# Fitting an antibody to an ArdA-like antirestriction protein

How does a binder grip a surface that is both acidic and oily? This site on an ArdA-like antirestriction protein, possibly a single domain of it, mixes carboxylates with hydrophobic helix faces, short strands and a glycine-rich loop. Covering a carboxylate is costly unless a new partner replaces the water around it.

Target: MTHIENDRDVLDVRDLIERYEALRSELDDLTDLLGELRGSGGDHQWEGDWFPVTLIRDSYFQDYAQEMAEDIGAISGDASWPKNHIDWESAAQELQIDYSSVEFDGTTYWYR

Starting antibody Fv, heavy and light chains: VH: EVKLQESGPSLVKPSQTLSLTCSVTGDSFSLLVFSWIRQFPGNRLEYMGFVDYYGNTGYNPSLKSRISITRDTSKNQYYLDLNSVTTEDTAVYYCANSGPGYWGQGTTVTVSS VL: DIELTQSPATLSVTPGNSVSISCRASQSVIDPKGNRRLFWYQQKSHESPRLLIKYASELVSGIPSRFSGSGSGTDFTLSINSVETEDLAVYFCQQNVKNFRTFGGGTKLEIK

This is the structural model for those sequences.
Amino acid sequence: MTHIENDRDVLDVRDLIERYEALRSELDDLTDLLGELRGSGGDHQWEGDWFPVTLIRDSYFQDYAQEMAEDIGAISGDASWPKNHIDWESAAQELQIDYSSVEFDGTTYWYR
Amino acid sequence: EVKLQESGPSLVKPSQTLSLTCSVTGDSFSLLVFSWIRQFPGNRLEYMGFVDYYGNTGYNPSLKSRISITRDTSKNQYYLDLNSVTTEDTAVYYCANSGPGYWGQGTTVTVSS
Amino acid sequence: DIELTQSPATLSVTPGNSVSISCRASQSVIDPKGNRRLFWYQQKSHESPRLLIKYASELVSGIPSRFSGSGSGTDFTLSINSVETEDLAVYFCQQNVKNFRTFGGGTKLEIK
């Protein structure tokens, strides 16, 4: 997206229109996403409705599962053994039972 | 093995707050999500909401004006508060791990004058 | 809100015969990755529910292989092949595809 600085003596209106249309498209995408999320969660409100706080990209969810296991003390963060022998794909799939999904810009995100 | 046990009053008057405790024993420290589910007379189940290890919560939208789920990890306890109850809140209340699911035995709560 | 409708409400069977329990969702319970977010629970008299099947067809560890699940989109089936007397219970379907979880109304399996 071309960013137009308000530091020019002469502006091209076609650039302003292009930026306006890009911002409008971005707002529409966010409106759709927030509409999908509205009513979920319990920790954050916006406009009087609950929203989830965190969206986790699907491609990151396996790493997220390992980070959570370390945070809660299910595994040690200090040594690679035995965590380098854990089937993290399977563990992440089990964790994901508790998550809902949403599409944003062609990418699946997980939340709860 | 993990064991969950609900406790609290069996009788609550209309308009009061229903408060229940879920006590967890065993290797519960590795469990991720704790949920409250209730079962009405006639067997209908309703998922009420959850709290996770970090204290994050999610609630059934039909209950959001009345529900709060909290935790005390130092006591291995999880709490349900449901405000402004009516006779329609009469149910068996379960706490559960919402994944593959350890469920408590349930505690019966009657809302009556 | 996704409503789950189970049928029949009550089912009587002679041990050794097979049964099927239907769960119909008011909208698709398929997530964007193609997972069928439909789960089956068993509740025996004076017990709390327990999970039998996750993701429509994945048998939970320790559950007898006579239980199986199938279906797609909005129509799902729990099958019990060669019913045993210990299978006397109420069976519930449950979905968690978006926002919040809902349960079916239950199907009571009676043994003749």

Numbering is sequential along each chain. All structures and binding effects here are model predictions, and experiments might disagree. Each variant is built on and compared with the reference, the best design so far.

## Heavy-chain N56D, light-chain I30L and P32A

Do these mutations weaken the hold on the target?

Prediction: No, it is essentially unaffected.

In CDR-L1, P32 rests against target strand residues S101 and E103. A32 touches E103 and T108 instead and, having the backbone NH that proline lacks, hydrogen-bonds to S101. Neither heavy-chain D56 nor light-chain L30 makes lasting contact. The reference stays.

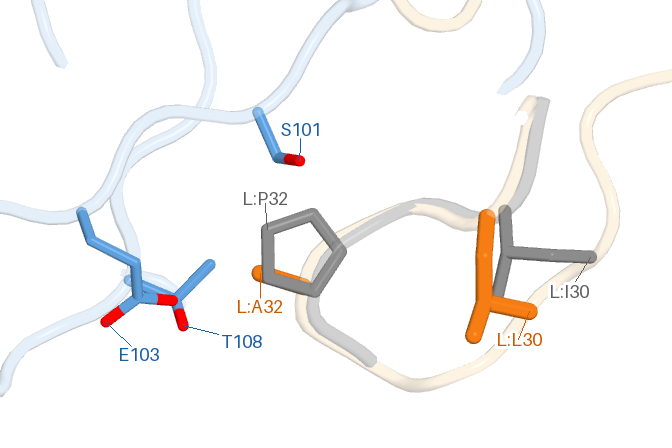
Light-chain P32A and I30L near target S101, E103 and T108, with old side chains gray, new ones orange and target residues blue. Here and below, any dashes link polar atoms that lie close in one sampled model; the discussion ignores those that don't recur across predictions.

## Heavy-chain G58N

True or false: G58N favors binding.

Prediction: False; binding is about the same.

In CDR-H2, G58 only grazes target loop residues G41 and G42. Asparagine reaches G41 and R112, so there appears to be room for a side chain, though little reward.

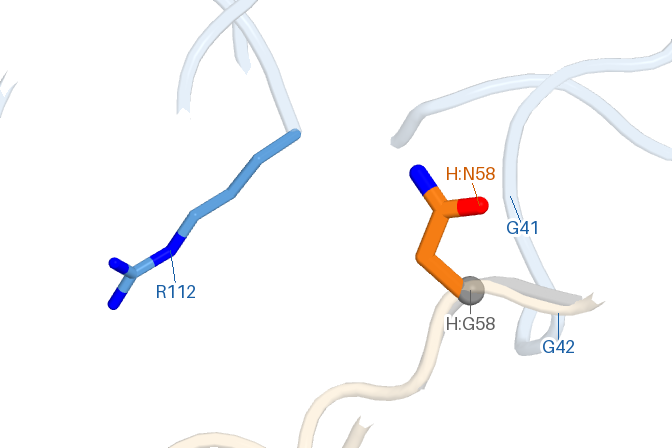
Heavy-chain G58N near target G41, G42 and R112.

## Heavy-chain Y54G and T57P, light-chain F39V

Are these mutations likely to compromise the hold?

Prediction: Yes, it probably loosens.

Heavy-chain G54 gives up tyrosine's packing on target M68 and D71 and its hydrogen bond to D71. Of threonine's bonds to target G42 and D43, P57 keeps only the backbone link to G42. Target I97 loses its packing with light-chain F39 and Y55. Any of these losses could contribute.

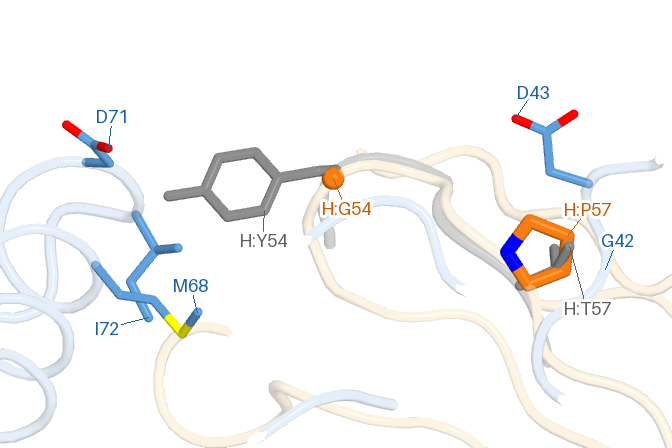
Heavy-chain T57P and Y54G near target G42, D43, M68, D71 and I72.

## Light-chain K33T, R37Q and Y55H

Suppose these three are swapped in. Is that an upgrade for binding?

Prediction: No, a downgrade.

In CDR-L1, K33 forms a salt bridge with target D58 and lies against W110, while R37 hydrogen-bonds to the backbone of target Q96, I97 and Y99. In CDR-L2, Y55 engages target Q93 and I97. The shorter replacements scarcely reach the target. Removing two positive charges beside an acidic surface plausibly hurts, but no mutation is isolated.

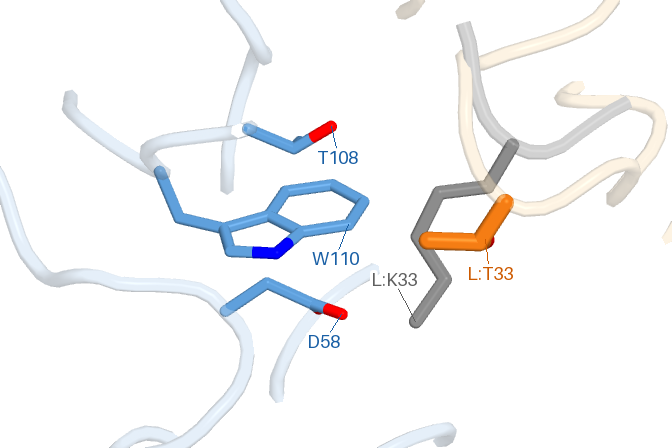
Light-chain K33T near target D58, T108 and W110.

## Heavy-chain F29W, Y54L and G58P

How does binding shift, if at all, with this variant?

Prediction: It shifts downward.

W29 settles against target I72 and A74, where phenylalanine only brushed I72, and P58 meets target R112. L54 loses tyrosine's contacts with target M68 and D71. That loss, or proline's constraint on the CDR-H2 backbone, may outweigh the added packing.

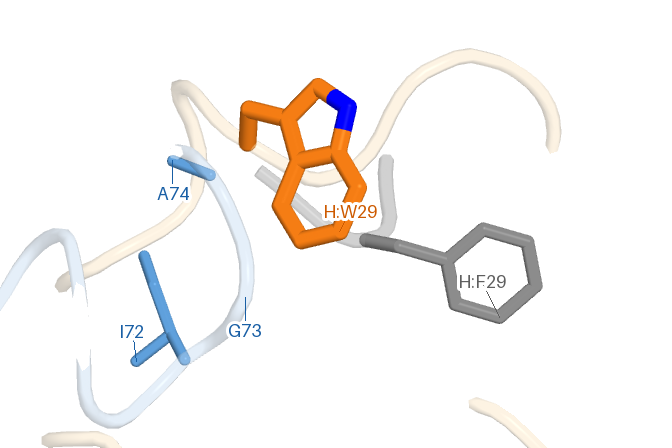
Heavy-chain F29W near target I72, G73 and A74, with the old binder laid onto the new pose.

## Heavy-chain S30N and T57A

Does this pair reduce the binder's grip?

Prediction: No, the grip barely changes.

A57 lacks threonine's hydroxyl bonds but keeps both backbone bonds to target G42 and D43, suggesting that the main chain does the useful work here. Position 30, in CDR-H1, trades a glancing contact with target I72 for one with L95.

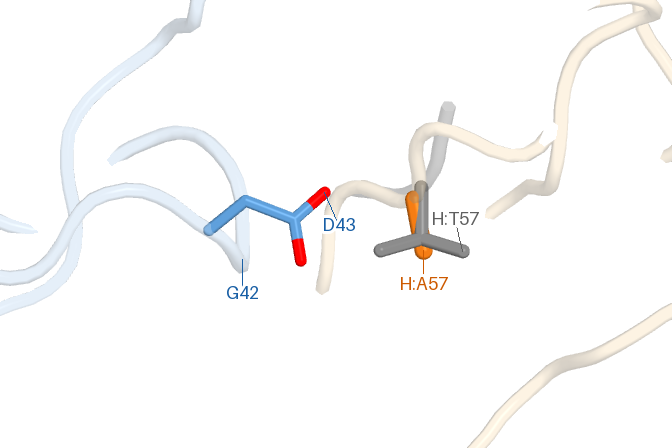
Heavy-chain T57A near target G42 and D43.

## Light-chain P32V

True or false: relative to the reference, P32V favors binding.

Prediction: False; binding is about level.

Valine keeps proline's packing on target S101 and E103, adds T108, and makes a backbone hydrogen bond to S101. As with alanine, that bond seems insufficient to improve matters.

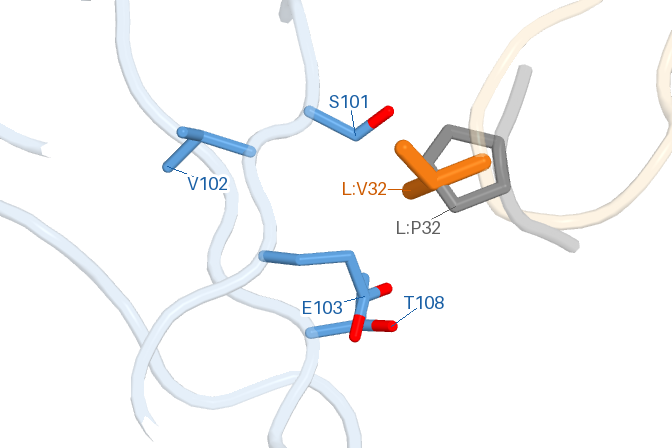
Light-chain P32V near target S101, V102, E103 and T108.

## Heavy-chain G58L and P100A

Is this pair likely to compromise the hold?

Prediction: Unlikely; it probably stays the same.

Unlike glycine, L58 sits snugly against target S40 and G41. In CDR-H3, A100 skims target E94 just as proline does. Light-chain Y55 loses its bond to the target Q93 backbone. The starting design remains the reference.

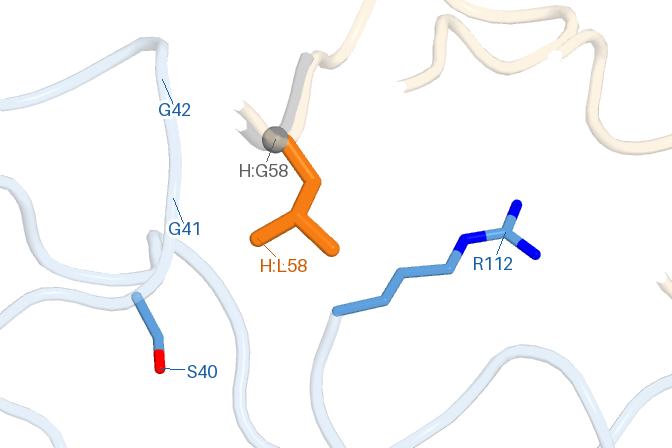
Heavy-chain G58L near target S40, G41, G42 and R112.

## Light-chain P32Y

Suppose tyrosine goes in here. Is that an upgrade for binding?

Prediction: Yes, an upgrade.

Where proline touches only target S101 and E103, tyrosine spreads across S101, V102, E103 and T108 and reaches helix residue E36, to which it hydrogen-bonds. Alanine and valine share its backbone bond to S101, so the broad ring and the hydroxyl are the likelier advantages. This variant becomes the reference.

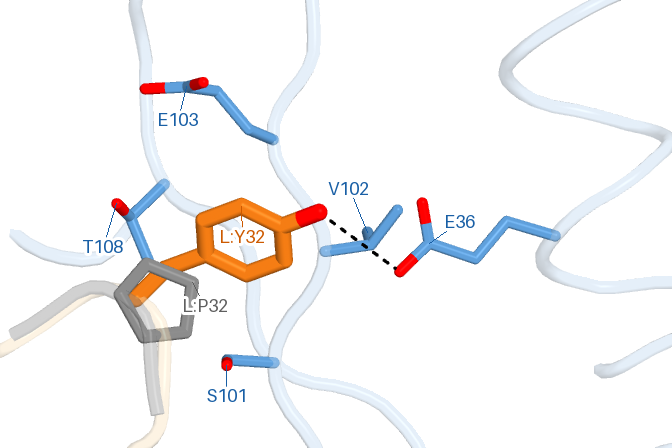
Light-chain P32Y near target E36, S101, V102, E103 and T108.

## Heavy-chain L32H, G58L and P100A

Which way, if any, does binding move with these mutations?

Prediction: It moves upward.

In CDR-H1, L32 lies on target M68 and I72. H32 instead packs against E94, L95 and D98 and hydrogen-bonds to both carboxylates, while heavy-chain L31 takes over the hydrophobic patch. L58 again meets target S40 and G41, and A100 stays marginal. Some contacts go, including heavy-chain S98's bond to target D98.

Because G58L and P100A together make little difference on the earlier reference, histidine is the likeliest cause. All three carry forward.

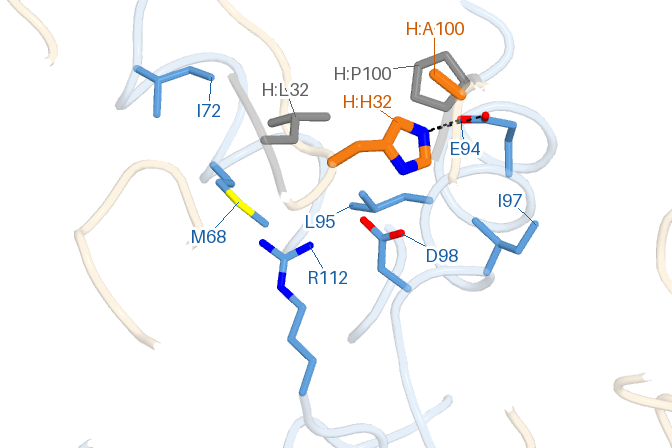
Heavy-chain L32H and P100A near target M68, I72, E94, L95, I97, D98 and R112.

## Heavy-chain S30L and V33S

Do these CDR-H1 mutations weaken the hold?

Prediction: Yes, the hold is reduced.

L30 gains packing on target I72. S33 adds a hydrogen bond to target D98 but surrenders valine's packing on D98 and R112. Neighboring H32 also loses its bond to target E94 and its packing on D98. New polar contacts, including some elsewhere, apparently cannot repay the disturbed fit.

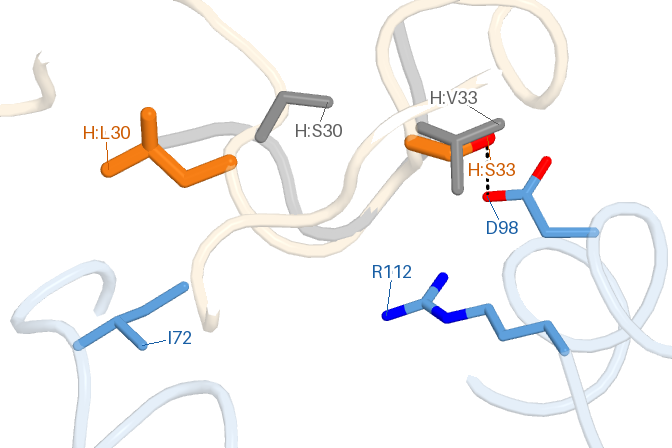
Heavy-chain V33S and S30L near target I72, D98 and R112.

## Heavy-chain F29W and G99I

True or false: this pair favors binding.

Prediction: False; binding is largely unaffected.

In the current reference, F29 already covers target I72, G73 and A74; tryptophan keeps only I72 and A74. In CDR-H3, I99 leans on target I97, which glycine hardly reaches. The extra bulk brings no clear benefit, and neither mutation is kept.

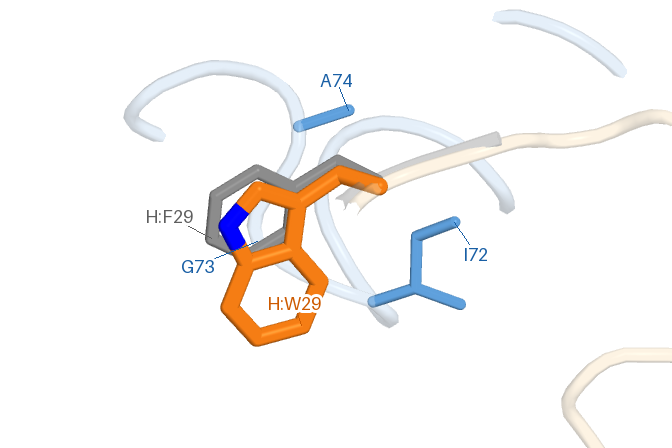
Heavy-chain F29W near target I72, G73 and A74.

## Heavy-chain S30F and F50Y

Are these aromatic replacements likely to compromise the hold?

Prediction: Unlikely; it probably stays level.

F30 adds packing on target I72. In CDR-H2, Y50 lies against target R112 as phenylalanine does, with no new hydrogen bond to the target. Heavy-chain T57 and L58 lose some contact with the target's glycine-rich loop, perhaps offsetting any gain. The reference stays.

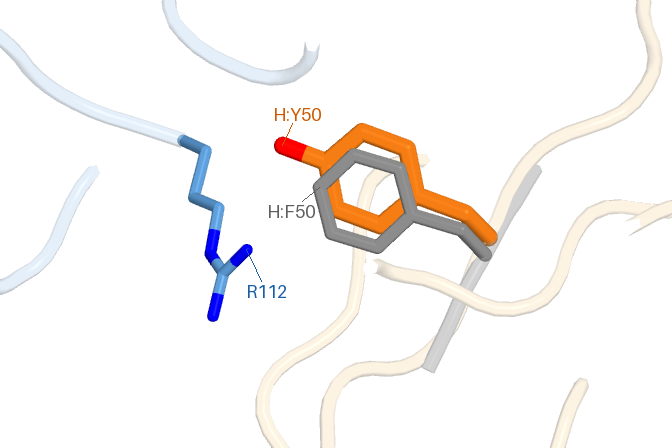
Heavy-chain F50Y near target R112.

## Heavy-chain L31A and light-chain N99P

Suppose both are swapped in. Is binding upgraded?

Prediction: Yes, it improves.

Heavy-chain A31 gives up leucine's contacts with target A69 and I72 but retains M68, L95 and a backbone bond to R112. In CDR-L3, N99 touches only target S40, whereas proline nestles among S40, S100, Y111 and R112. Light-chain N96 gains a backbone bond to target S100.

Proline may steady the loop in a close-fitting shape, and alanine may relieve crowding, but their contributions are not separated. Both enter the reference.

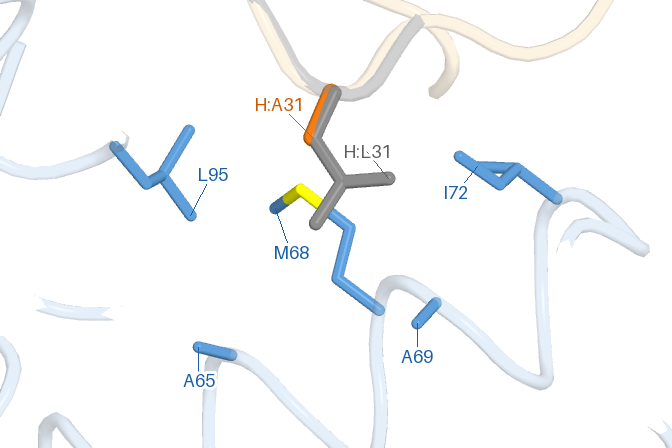
Heavy-chain L31A near target A65, M68, A69, I72 and L95.

## Heavy-chain Y54E

How does binding shift, if at all, with Y54E?

Prediction: It hardly shifts.

Glutamate abandons tyrosine's contacts with target M68 and D71 and only brushes Y64. Heavy-chain Y53 picks up M68, although it also does so in the weaker Y54L variant, so the contacts do not fully explain the tolerance. Losing Y54 therefore cannot be assumed to explain the earlier declines. The reference stays.

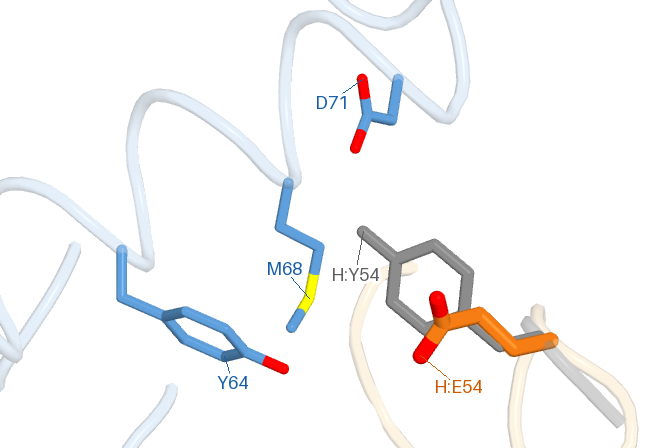
Heavy-chain Y54E near target Y64, M68 and D71.

## The resulting design

The best design carries heavy-chain L31A, L32H, G58L and P100A with light-chain P32Y and N99P. Its predicted binding is far better than the starting design's, and its interface is modelled with confidence.

Final sequence: VH: EVKLQESGPSLVKPSQTLSLTCSVTGDSFSAHVFSWIRQFPGNRLEYMGFVDYYGNTLYNPSLKSRISITRDTSKNQYYLDLNSVTTEDTAVYYCANSGAGYWGQGTTVTVSS VL: DIELTQSPATLSVTPGNSVSISCRASQSVIDYKGNRRLFWYQQKSHESPRLLIKYASELVSGIPSRFSGSGSGTDFTLSINSVETEDLAVYFCQQNVKPFRTFGGGTKLEIK

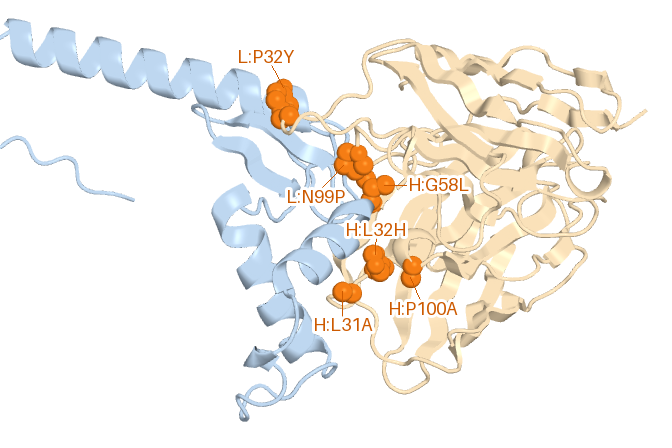
The whole final complex, with the target pale blue, the binder pale orange and side chains that differ from the start as orange spheres.

## What this target wants

The predictions favor side chains that both pack and hydrogen-bond to carboxylates. The clearest case is tyrosine at light-chain 32, spanning the target's strands and E36; alanine and valine fall short. Histidine at heavy-chain 32 appears to play a similar role at target E94 and D98, supported by valine at heavy-chain 33. Proline at light-chain 99 is favored together with alanine at heavy-chain 31.

They also favor retaining light-chain K33 opposite target D58, R37 against the target backbone, and aromatic F39 and Y55 over target I97, although these are only tested in groups. Heavy-chain 57 seems to need its backbone bonds more than its hydroxyl, while heavy-chain 54 and 58 allow some variety.

The predictions discourage stripping away the light-chain charges and aromatics, or trading the packing of heavy-chain V33 for a small polar group. Prolines at heavy-chain 57 and 58 occur only in variants predicted to be weaker, and extra bulk at heavy-chain 29 or 30 shows no benefit in the combinations tried.